# Nanobody variants against an HTH gntR-type domain-containing protein

The target is an HTH gntR-type domain-containing protein, or possibly one domain of it.

Target sequence: MVIQMVTWNDTQPIFIQIRQRIIDLILSGGVDGENPLPSVRQISAELAVNPLTVSKSYQSLVELGVVEKRRGLGMFLSKDARIILLKHERNKFLNEDWPRIHSQIKSLDLDLKDLLQGSLKNAPTKNGPSKKTSKNGKTSK

Starting nanobody (VHH), numbered sequentially along the chain: QLQLVESGGGLVQAGGSMRLSCAASRNIFIILMGWHRQAPGKQRELVAKIIVKRIDYADSVKGRFTISRDNTKNTVYLQMNSLKVEDTAVYYCAAYDWLLRRDYWGQGTQVTVSS

Modelled complex:
Amino acid sequence: MVIQMVTWNDTQPIFIQIRQRIIDLILSGGVDGENPLPSVRQISAELAVNPLTVSKSYQSLVELGVVEKRRGLGMFLSKDARIILLKHERNKFLNEDWPRIHSQIKSLDLDLKDLLQGSLKNAPTKNGPSKKTSKNGKTSK
Amino acid sequence: QLQLVESGGGLVQAGGSMRLSCAASRNIFIILMGWHRQAPGKQRELVAKIIVKRIDYADSVKGRFTISRDNTKNTVYLQMNSLKVEDTAVYYCAAYDWLLRRDYWGQGTQVTVSS
Repeated sequence: MVIQMVTWNDTQPIFIQIRQRIIDLILSGGVDGENPLPSVRQISAELAVNPLTVSKSYQSLVELGVVEKRRGLGMFLSKDARIILLKHERNKFLNEDWPRIHSQIKSLDLDLKDLLQGSLKNAPTKNGPSKKTSKNGKTSK
Repeated sequence: QLQLVESGGGLVQAGGSMRLSCAASRNIFIILMGWHRQAPGKQRELVAKIIVKRIDYADSVKGRFTISRDNTKNTVYLQMNSLKVEDTAVYYCAAYDWLLRRDYWGQGTQVTVSS
């Protein structure tokens, strides 16, 4: 018997983590306004989580103006969804994530220029289906 | 689990065409599907990817290769036209599930382009 298990981060509510996965799907550029986002039922089944938790994730995106419910058709991207979402996610990154990461870089005595040069040398042949194998270029273990 | 089975590979003359198929064991509507290839002695490289309606191609195949999907058959296709000897490689179907953050690979199918 194969069990699909997700390991959740203990520091954040599960509905926030589900929301981030939906955001990642939206920002991947794969979803347009013509096709629905995954249903509450689909996500609940895939992640083995309570549908109410998934609904809470979607409701938070509806409140942000990124997602809209269309009666009988499901969840769709709002008209300006990518603009709104990119602005929101950029602000979060610059105000919350980057200061923390920058502090860690200093604490570990890492050279920011070396990190940036590494990223540029490994940028952007994203291996879509296999993200693990190409994040920093090819790594064989 | 998501299983991927490639078919359609083989031998073809330069300038020719070939269509690869990748059958998935379940619904692939929101799955990032793609084709990679690995020529002898080279690193595996992305050829094409598709998620919902977004499609991206490697520069080396733009205008010659077309990726498409049939969600009713849970199948992704790679139509390869104007084939060149340098297109010779093992072609792998691959999938990434954004919800589960897992990747899946097929066993690969050999494409050989003769001059």

All structures and outcomes here are computed predictions, and none is measured in the lab.

1. Grafting Ala94→Ser/Trp98→Phe onto the starting design greatly improves its predicted grip on the target. Both mutations lie in the binder's CDR3, where position 94 makes no stable target contact as either residue. Phe98 rests against the same helical target residues as the tryptophan: Asp24, Leu25 and Ser28. The pose shifts, so the smaller ring may seat better, but this variant cannot separate the two mutations. Both are carried forward in the running best.

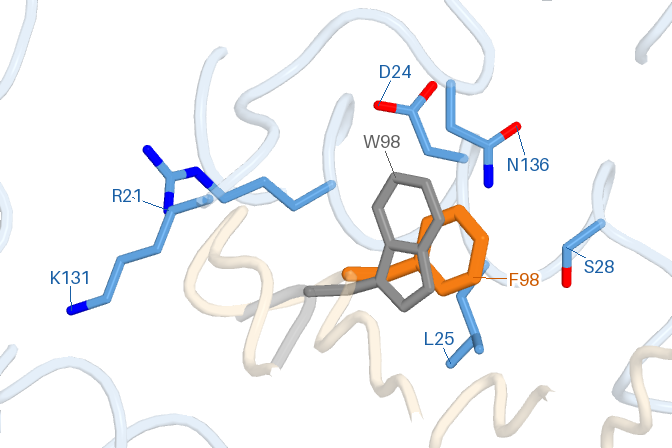
Trp98→Phe near target Arg21, Asp24, Leu25 and Ser28, with the old side chain gray, the new one orange and target residues blue. In every panel, a dashed line is a polar contact in that particular model; some don't hold up in repeat predictions, and the text doesn't count them.

2. Variant Val52→Asn is predicted to enhance affinity. In CDR2, valine only leans on target Gly30. Asparagine keeps that contact and adds hydrogen bonds to target Asp32 and the Gly29 backbone, suggesting that a small amide suits this polar loop. As the binder settles, its Ile51 and Arg54 pack against target Ser28, and Arg54 bonds to the target Leu27 backbone. Asn52 is kept.

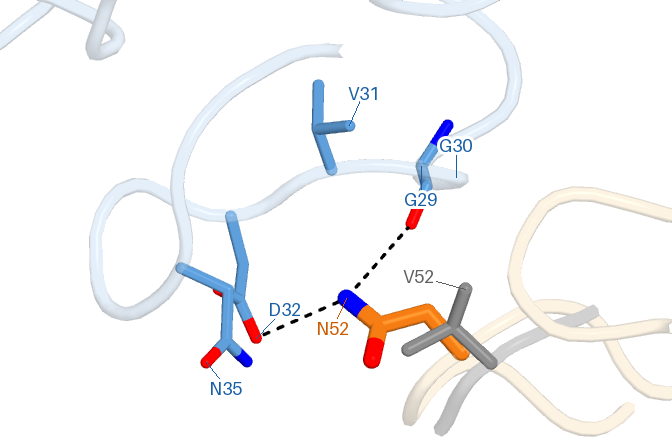
Val52→Asn beside target Gly29, Gly30, Val31 and Asp32.

3. Ile51→Leu/Lys53→Tyr is modelled as a probably worse binder. In CDR2, Leu51 still meets target Gly30 but exchanges Ser28 and Gly29 for Leu25. Tyr53 merely lies against target Asp32, whereas lysine forms salt bridges with Asp32 and Glu34. Binder Asn52 also loses its bond to Asp32, and nearby hydrogen bonds to the target backbone rearrange. Weaker pairing with the acidic loop is a plausible cause, though either mutation could be responsible. Neither is kept.

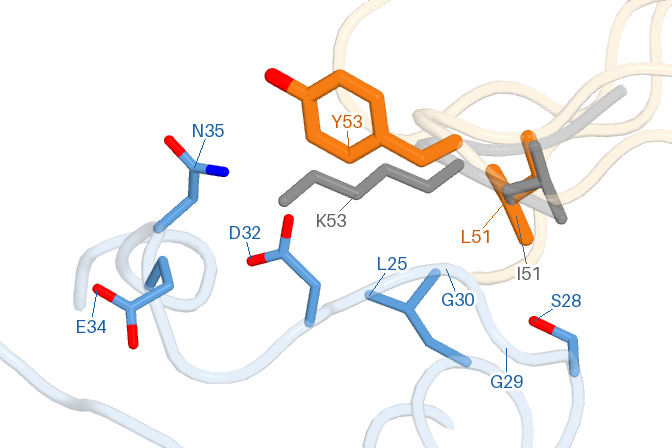
Ile51→Leu/Lys53→Tyr with target Leu25, Ser28, Gly30, Asp32 and Glu34.

4. Adding Asn52→Tyr/Arg54→Leu to the running best loosens its computed grip. Tyr52 covers target Gly30, Val31 and Asn35 but lacks asparagine's hydrogen bonds. Leu54 touches target Gly29 and Gly30, and its side chain cannot replace arginine's bonds to the Leu27 and Ser28 backbone. Binder Ile30 and Ile51 lose packing too. Hydrophobic contact seems a poor substitute for hydrogen bonding here, and the pair is dropped.

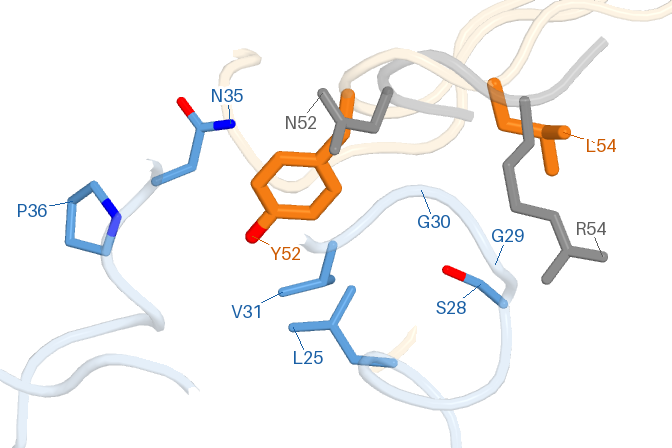
Asn52→Tyr/Arg54→Leu with target Ser28, Gly29, Gly30, Val31 and Asn35.

5. Variant Leu99→Asp is predicted to lower affinity sharply. In the running best, this CDR3 leucine makes a backbone hydrogen bond to target Arg21. The variant cannot be placed reliably on the target, so its contacts are unknown. Aspartate would put a negative charge near target Ile43, Glu46 and Leu47, where burial and repulsion could both be costly. Leu99 stays.

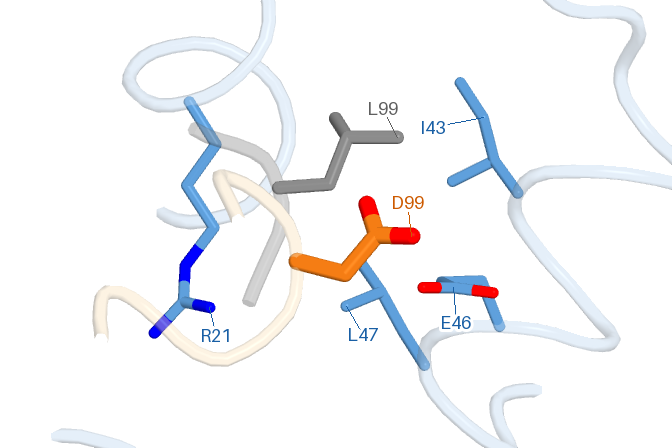
Leu99→Asp laid onto the earlier design's pose, near target Arg21, Ile43, Glu46 and Leu47.

6. Arg102→Phe is modelled as a probably neutral change. This CDR3 position gives up a hydrogen bond to the target Met5 backbone and instead rests on target Gln4, which binder Tyr104 now meets as well. The new packing may offset the lost bond, or contacts with the target's N-terminus may matter little. The running best is unchanged.

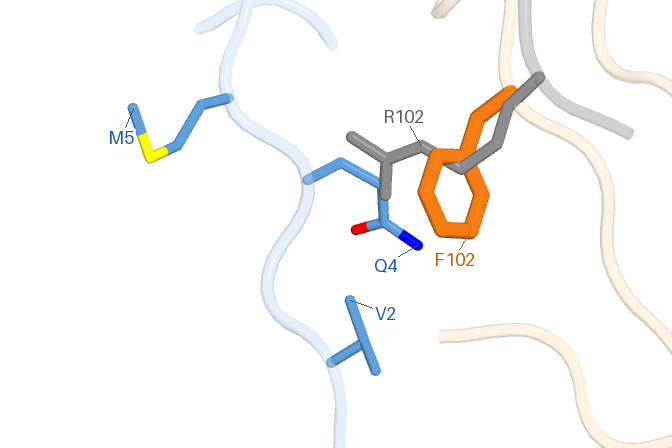
Arg102→Phe near target Val2, Gln4 and Met5.

7. Grafting Arg26→Ser onto the running best leaves its predicted grip about the same. The CDR1 arginine forms a salt bridge with target Glu46, while serine finds no lasting partner and the pose shifts. The bridge apparently contributes little, as is common for charge pairs open to water. The mutation is not carried forward.

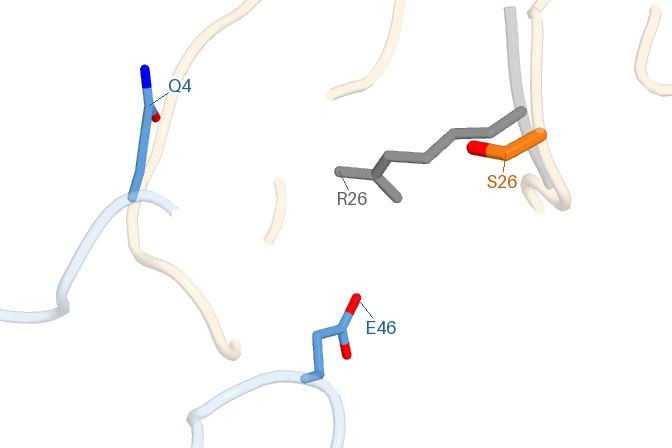
Arg26→Ser with target Gln4 and Glu46.

8. Variant Leu99→Asp/Arg101→Val is predicted to be strongly affinity-lowering. In the running best, Arg101 of CDR3 forms a salt bridge with target Asp24 and lies against target Arg21 despite their like charges. Valine cannot make that bridge, but there is no trustworthy pose from which to read new contacts. Leu99→Asp alone already causes a large drop, so the effect of Val101 remains unknown. Both are discarded.

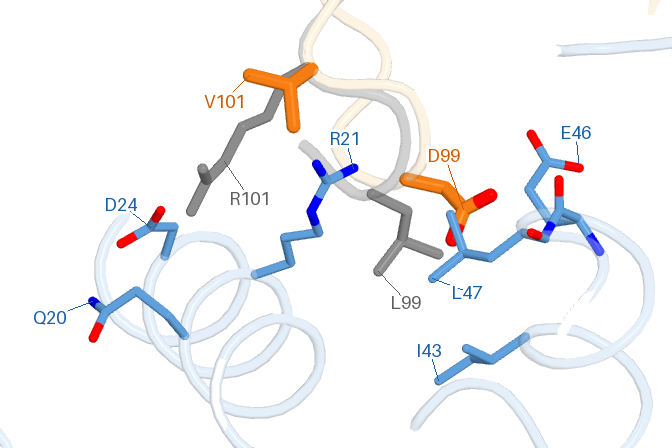
Leu99→Asp/Arg101→Val laid onto the earlier design's pose, near target Arg21, Asp24, Ile43 and Glu46.

9. Leu32→Glu is modelled as a far worse binder. Neither side chain at this CDR1 position holds a consistent target contact, yet the pose changes. Binder Phe29 and Ile31 gain packing, while Ile30 loses target Leu25, Ile51 loses target Gly30, and Arg54 loses its bond to the target Leu27 backbone. These exchanges do not readily explain so large a drop. Leucine may support the binding loops from within, in a place unsuited to a charge, and it is retained.

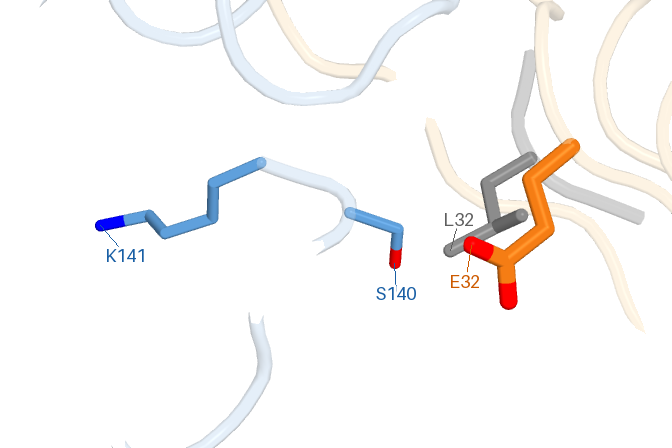
Leu32→Glu with target Ser140 and Lys141.

10. Placing Arg102→Met in the running best leaves its computed grip essentially unchanged. Methionine touches target Thr133 in place of arginine's bond to the Met5 backbone, and binder Arg54 loses its packing against target Ser28 as the pose moves. Together with the phenylalanine variant, this suggests a tolerant position. Arg102 stays.

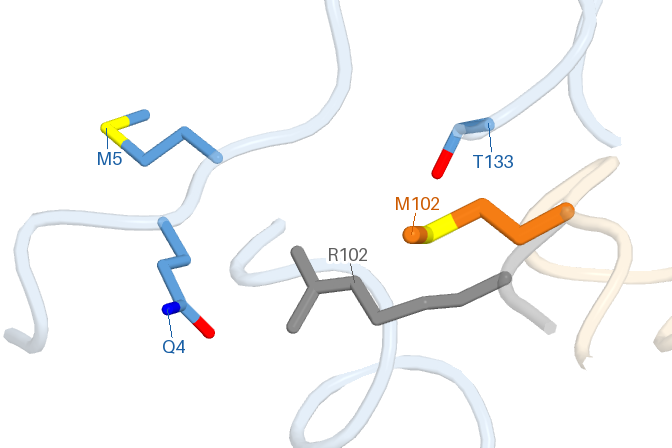
Arg102→Met near target Gln4, Met5 and Thr133.

11. Variant Asn52→Leu is predicted to lower affinity. Leucine sits against target Gly30 and Val31 in a shifted pose, without the hydrogen bonds to Asp32 and the Gly29 backbone. The two side chains are similar in size, so the comparison points to the amide as the useful feature, in agreement with asparagine's advantage over valine. Asn52 is retained.

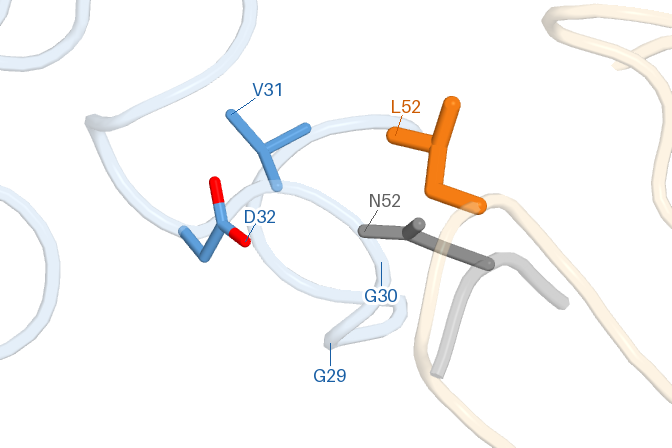
Asn52→Leu beside target Gly29, Gly30, Val31 and Asp32.

12. Ile30→Tyr is modelled as a probably better binder. In CDR1, isoleucine contacts target Leu25 and Pro38. Tyrosine keeps both, reaches Val31 and Leu37, and hydrogen-bonds to the backbone of Pro36 and Leu37. Its ring seems to fill a hydrophobic patch while its hydroxyl suits the backbone at the edge. In the adjusted pose, binder Leu100 gains target Leu47, although binder Arg54 loses its packing and its bond to the target Leu27 backbone. Tyr30 joins the running best.

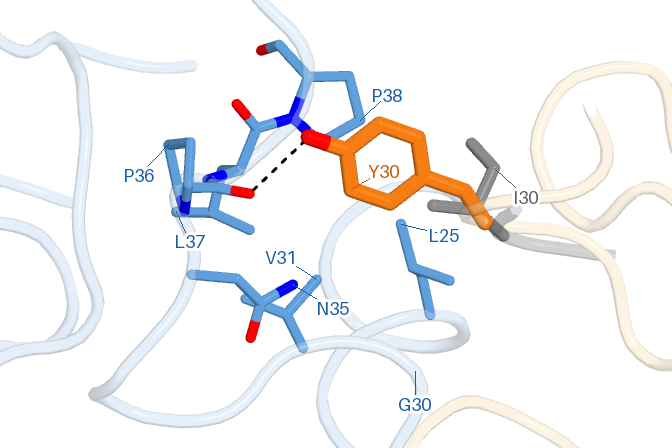
Ile30→Tyr among target Leu25, Val31, Pro36, Leu37 and Pro38.

13. Grafting Phe98→Trp onto the running best loosens its predicted grip. Tryptophan, the starting residue, covers the same target Asp24, Leu25 and Ser28 and even adds a hydrogen bond to Ser28, while binder Arg54 regains target Gly29. The contacts alone do not explain the loss, though the shifted pose suggests that the larger ring fits less well. Phe98 is kept, and this comparison supports a role for it in the gain of variant 1.

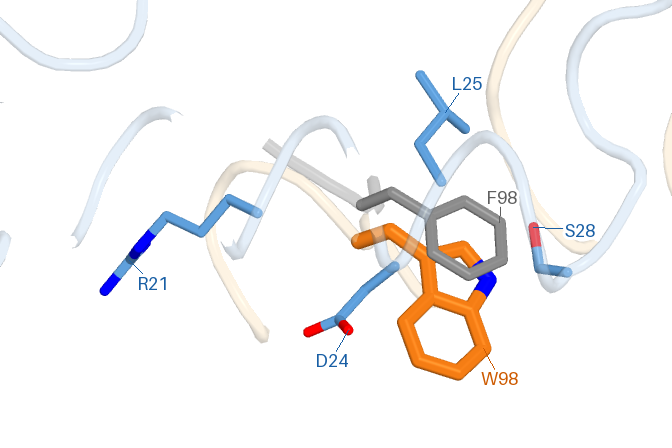
Phe98→Trp near target Arg21, Asp24, Leu25 and Ser28.

14. Variant Tyr104→Ile is expected to preserve affinity. Tyrosine at the end of CDR3 only grazes target Gln4, and isoleucine has no persistent contact, so there appears to be little to lose. The running best keeps Tyr104.

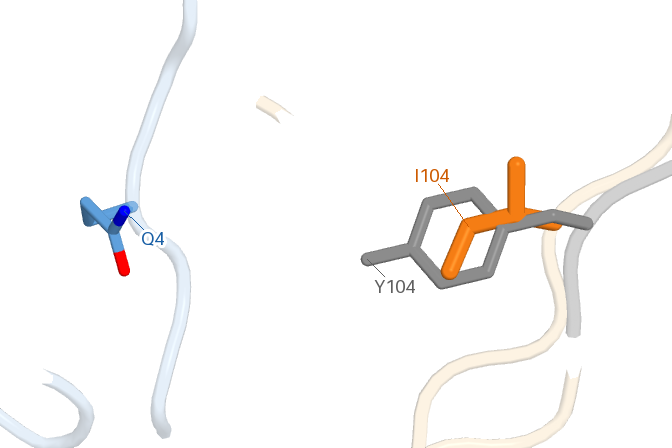
Tyr104→Ile with target Gln4.

15. Lys53→Arg is computed to be a probably neutral change. The pose moves, but arginine makes the same salt bridge to target Asp32 as lysine does. Either positive side chain seems to serve at this CDR2 position, and Lys53 stays.

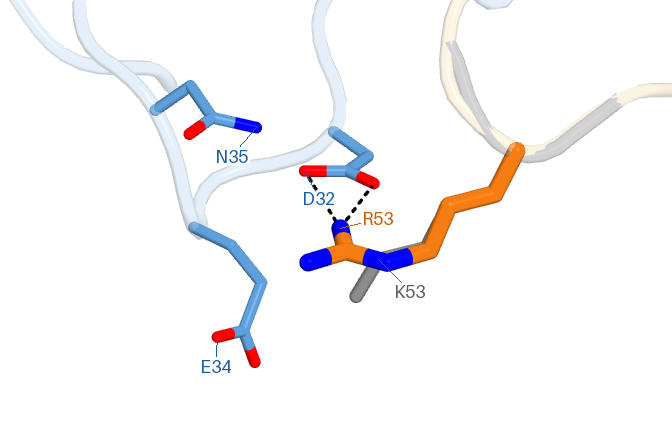
Lys53→Arg near target Asp32, Glu34 and Asn35.

16. Adding Arg26→Glu/Phe29→Ala to the running best leaves its modelled grip much as it is. CDR1 loses both the salt bridge from Arg26 to target Glu46 and the packing of Phe29 against target Asn35, and neither new residue finds a stable partner. Binder Arg102 also loses its bond to the target Met5 backbone. All these contacts look dispensable, consistent with the earlier variants at positions 26 and 102. The pair is not adopted.

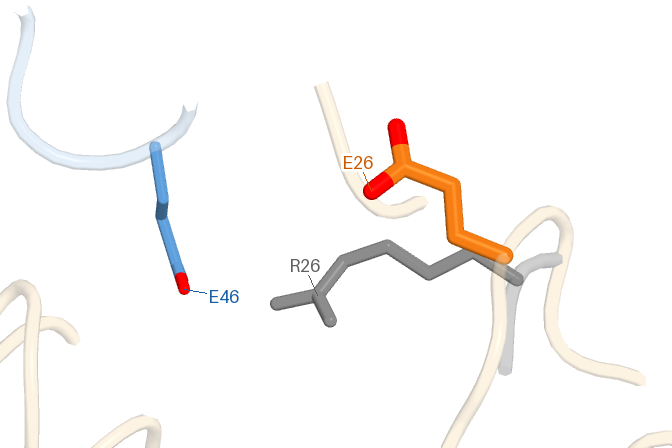
Arg26→Glu with target Glu46.

17. Variant Asn52→Arg/Phe98→Leu is predicted to lower affinity. Arg52 stretches along target Gly30, Val31 and Asn35, bonding to the Gly30 and Pro36 backbone instead of to Gly29 and Asp32. Leu98 keeps target Leu25 but no longer covers Asp24 or Ser28. Elsewhere, binder Ile51 and Arg54 gain contacts, while Tyr30 loses target Val31. The displaced hydrogen bonds, the reduced packing on the helix, or both may account for the result. Neither mutation is kept.

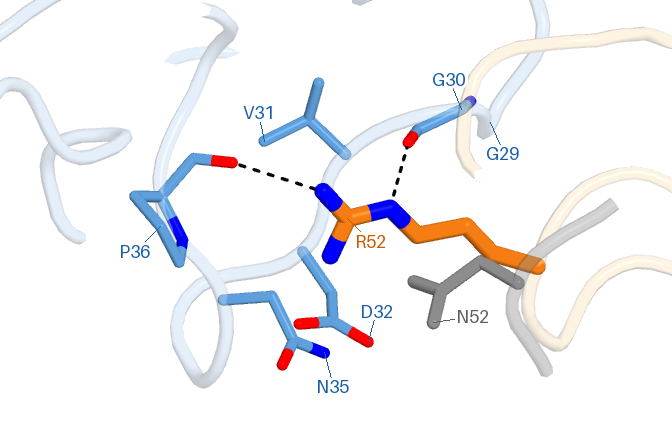
Asn52→Arg beside target Gly29, Gly30, Val31, Asp32, Asn35 and Pro36.

The best design overall is variant 12, which carries Ile30→Tyr/Val52→Asn/Ala94→Ser/Trp98→Phe. It is predicted to bind far better than the starting design, and its interface is modelled with confidence.

Final sequence: QLQLVESGGGLVQAGGSMRLSCAASRNIFYILMGWHRQAPGKQRELVAKIINKRIDYADSVKGRFTISRDNTKNTVYLQMNSLKVEDTAVYYCSAYDFLLRRDYWGQGTQVTVSS

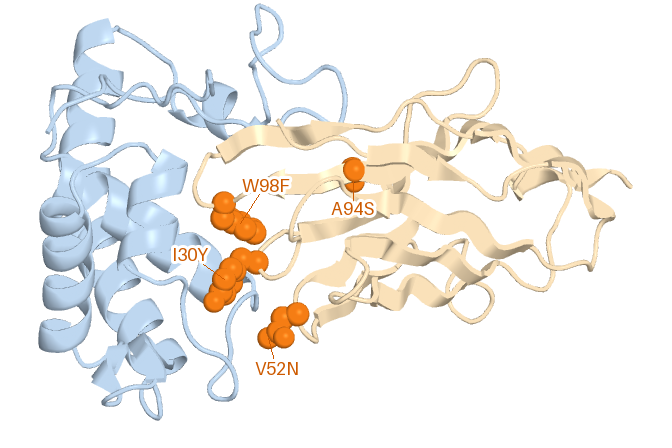
The whole final complex, with the target pale blue, the binder pale orange and the side chains that differ from the start as orange spheres.

Against this target, the predictions favor a binder that combines aromatic packing around target Leu25 with polar contacts to the loop from Gly29 to Pro38. Tyrosine at binder position 30 supplies both, and phenylalanine at 98 suits the helix better than tryptophan does. In CDR2, they favor asparagine at 52, bonded to target Asp32 and the Gly29 backbone, next to lysine or arginine at 53. They also favor keeping binder Leu99, which lies against target Ile43 and Glu46 in the final model, and binder Leu32, whose role seems indirect. Ser94 is never tested alone.

The changes to avoid most are aspartate at binder position 99 and glutamate at 32, followed by a hydrophobic residue at 52. Replacing binder Ile51, Arg54 or Arg101, or removing the charge at 53, is disfavored only in paired mutations, so those roles are less certain. Binder positions 26, 29, 102 and 104 accept the substitutions tried with little change in predicted binding.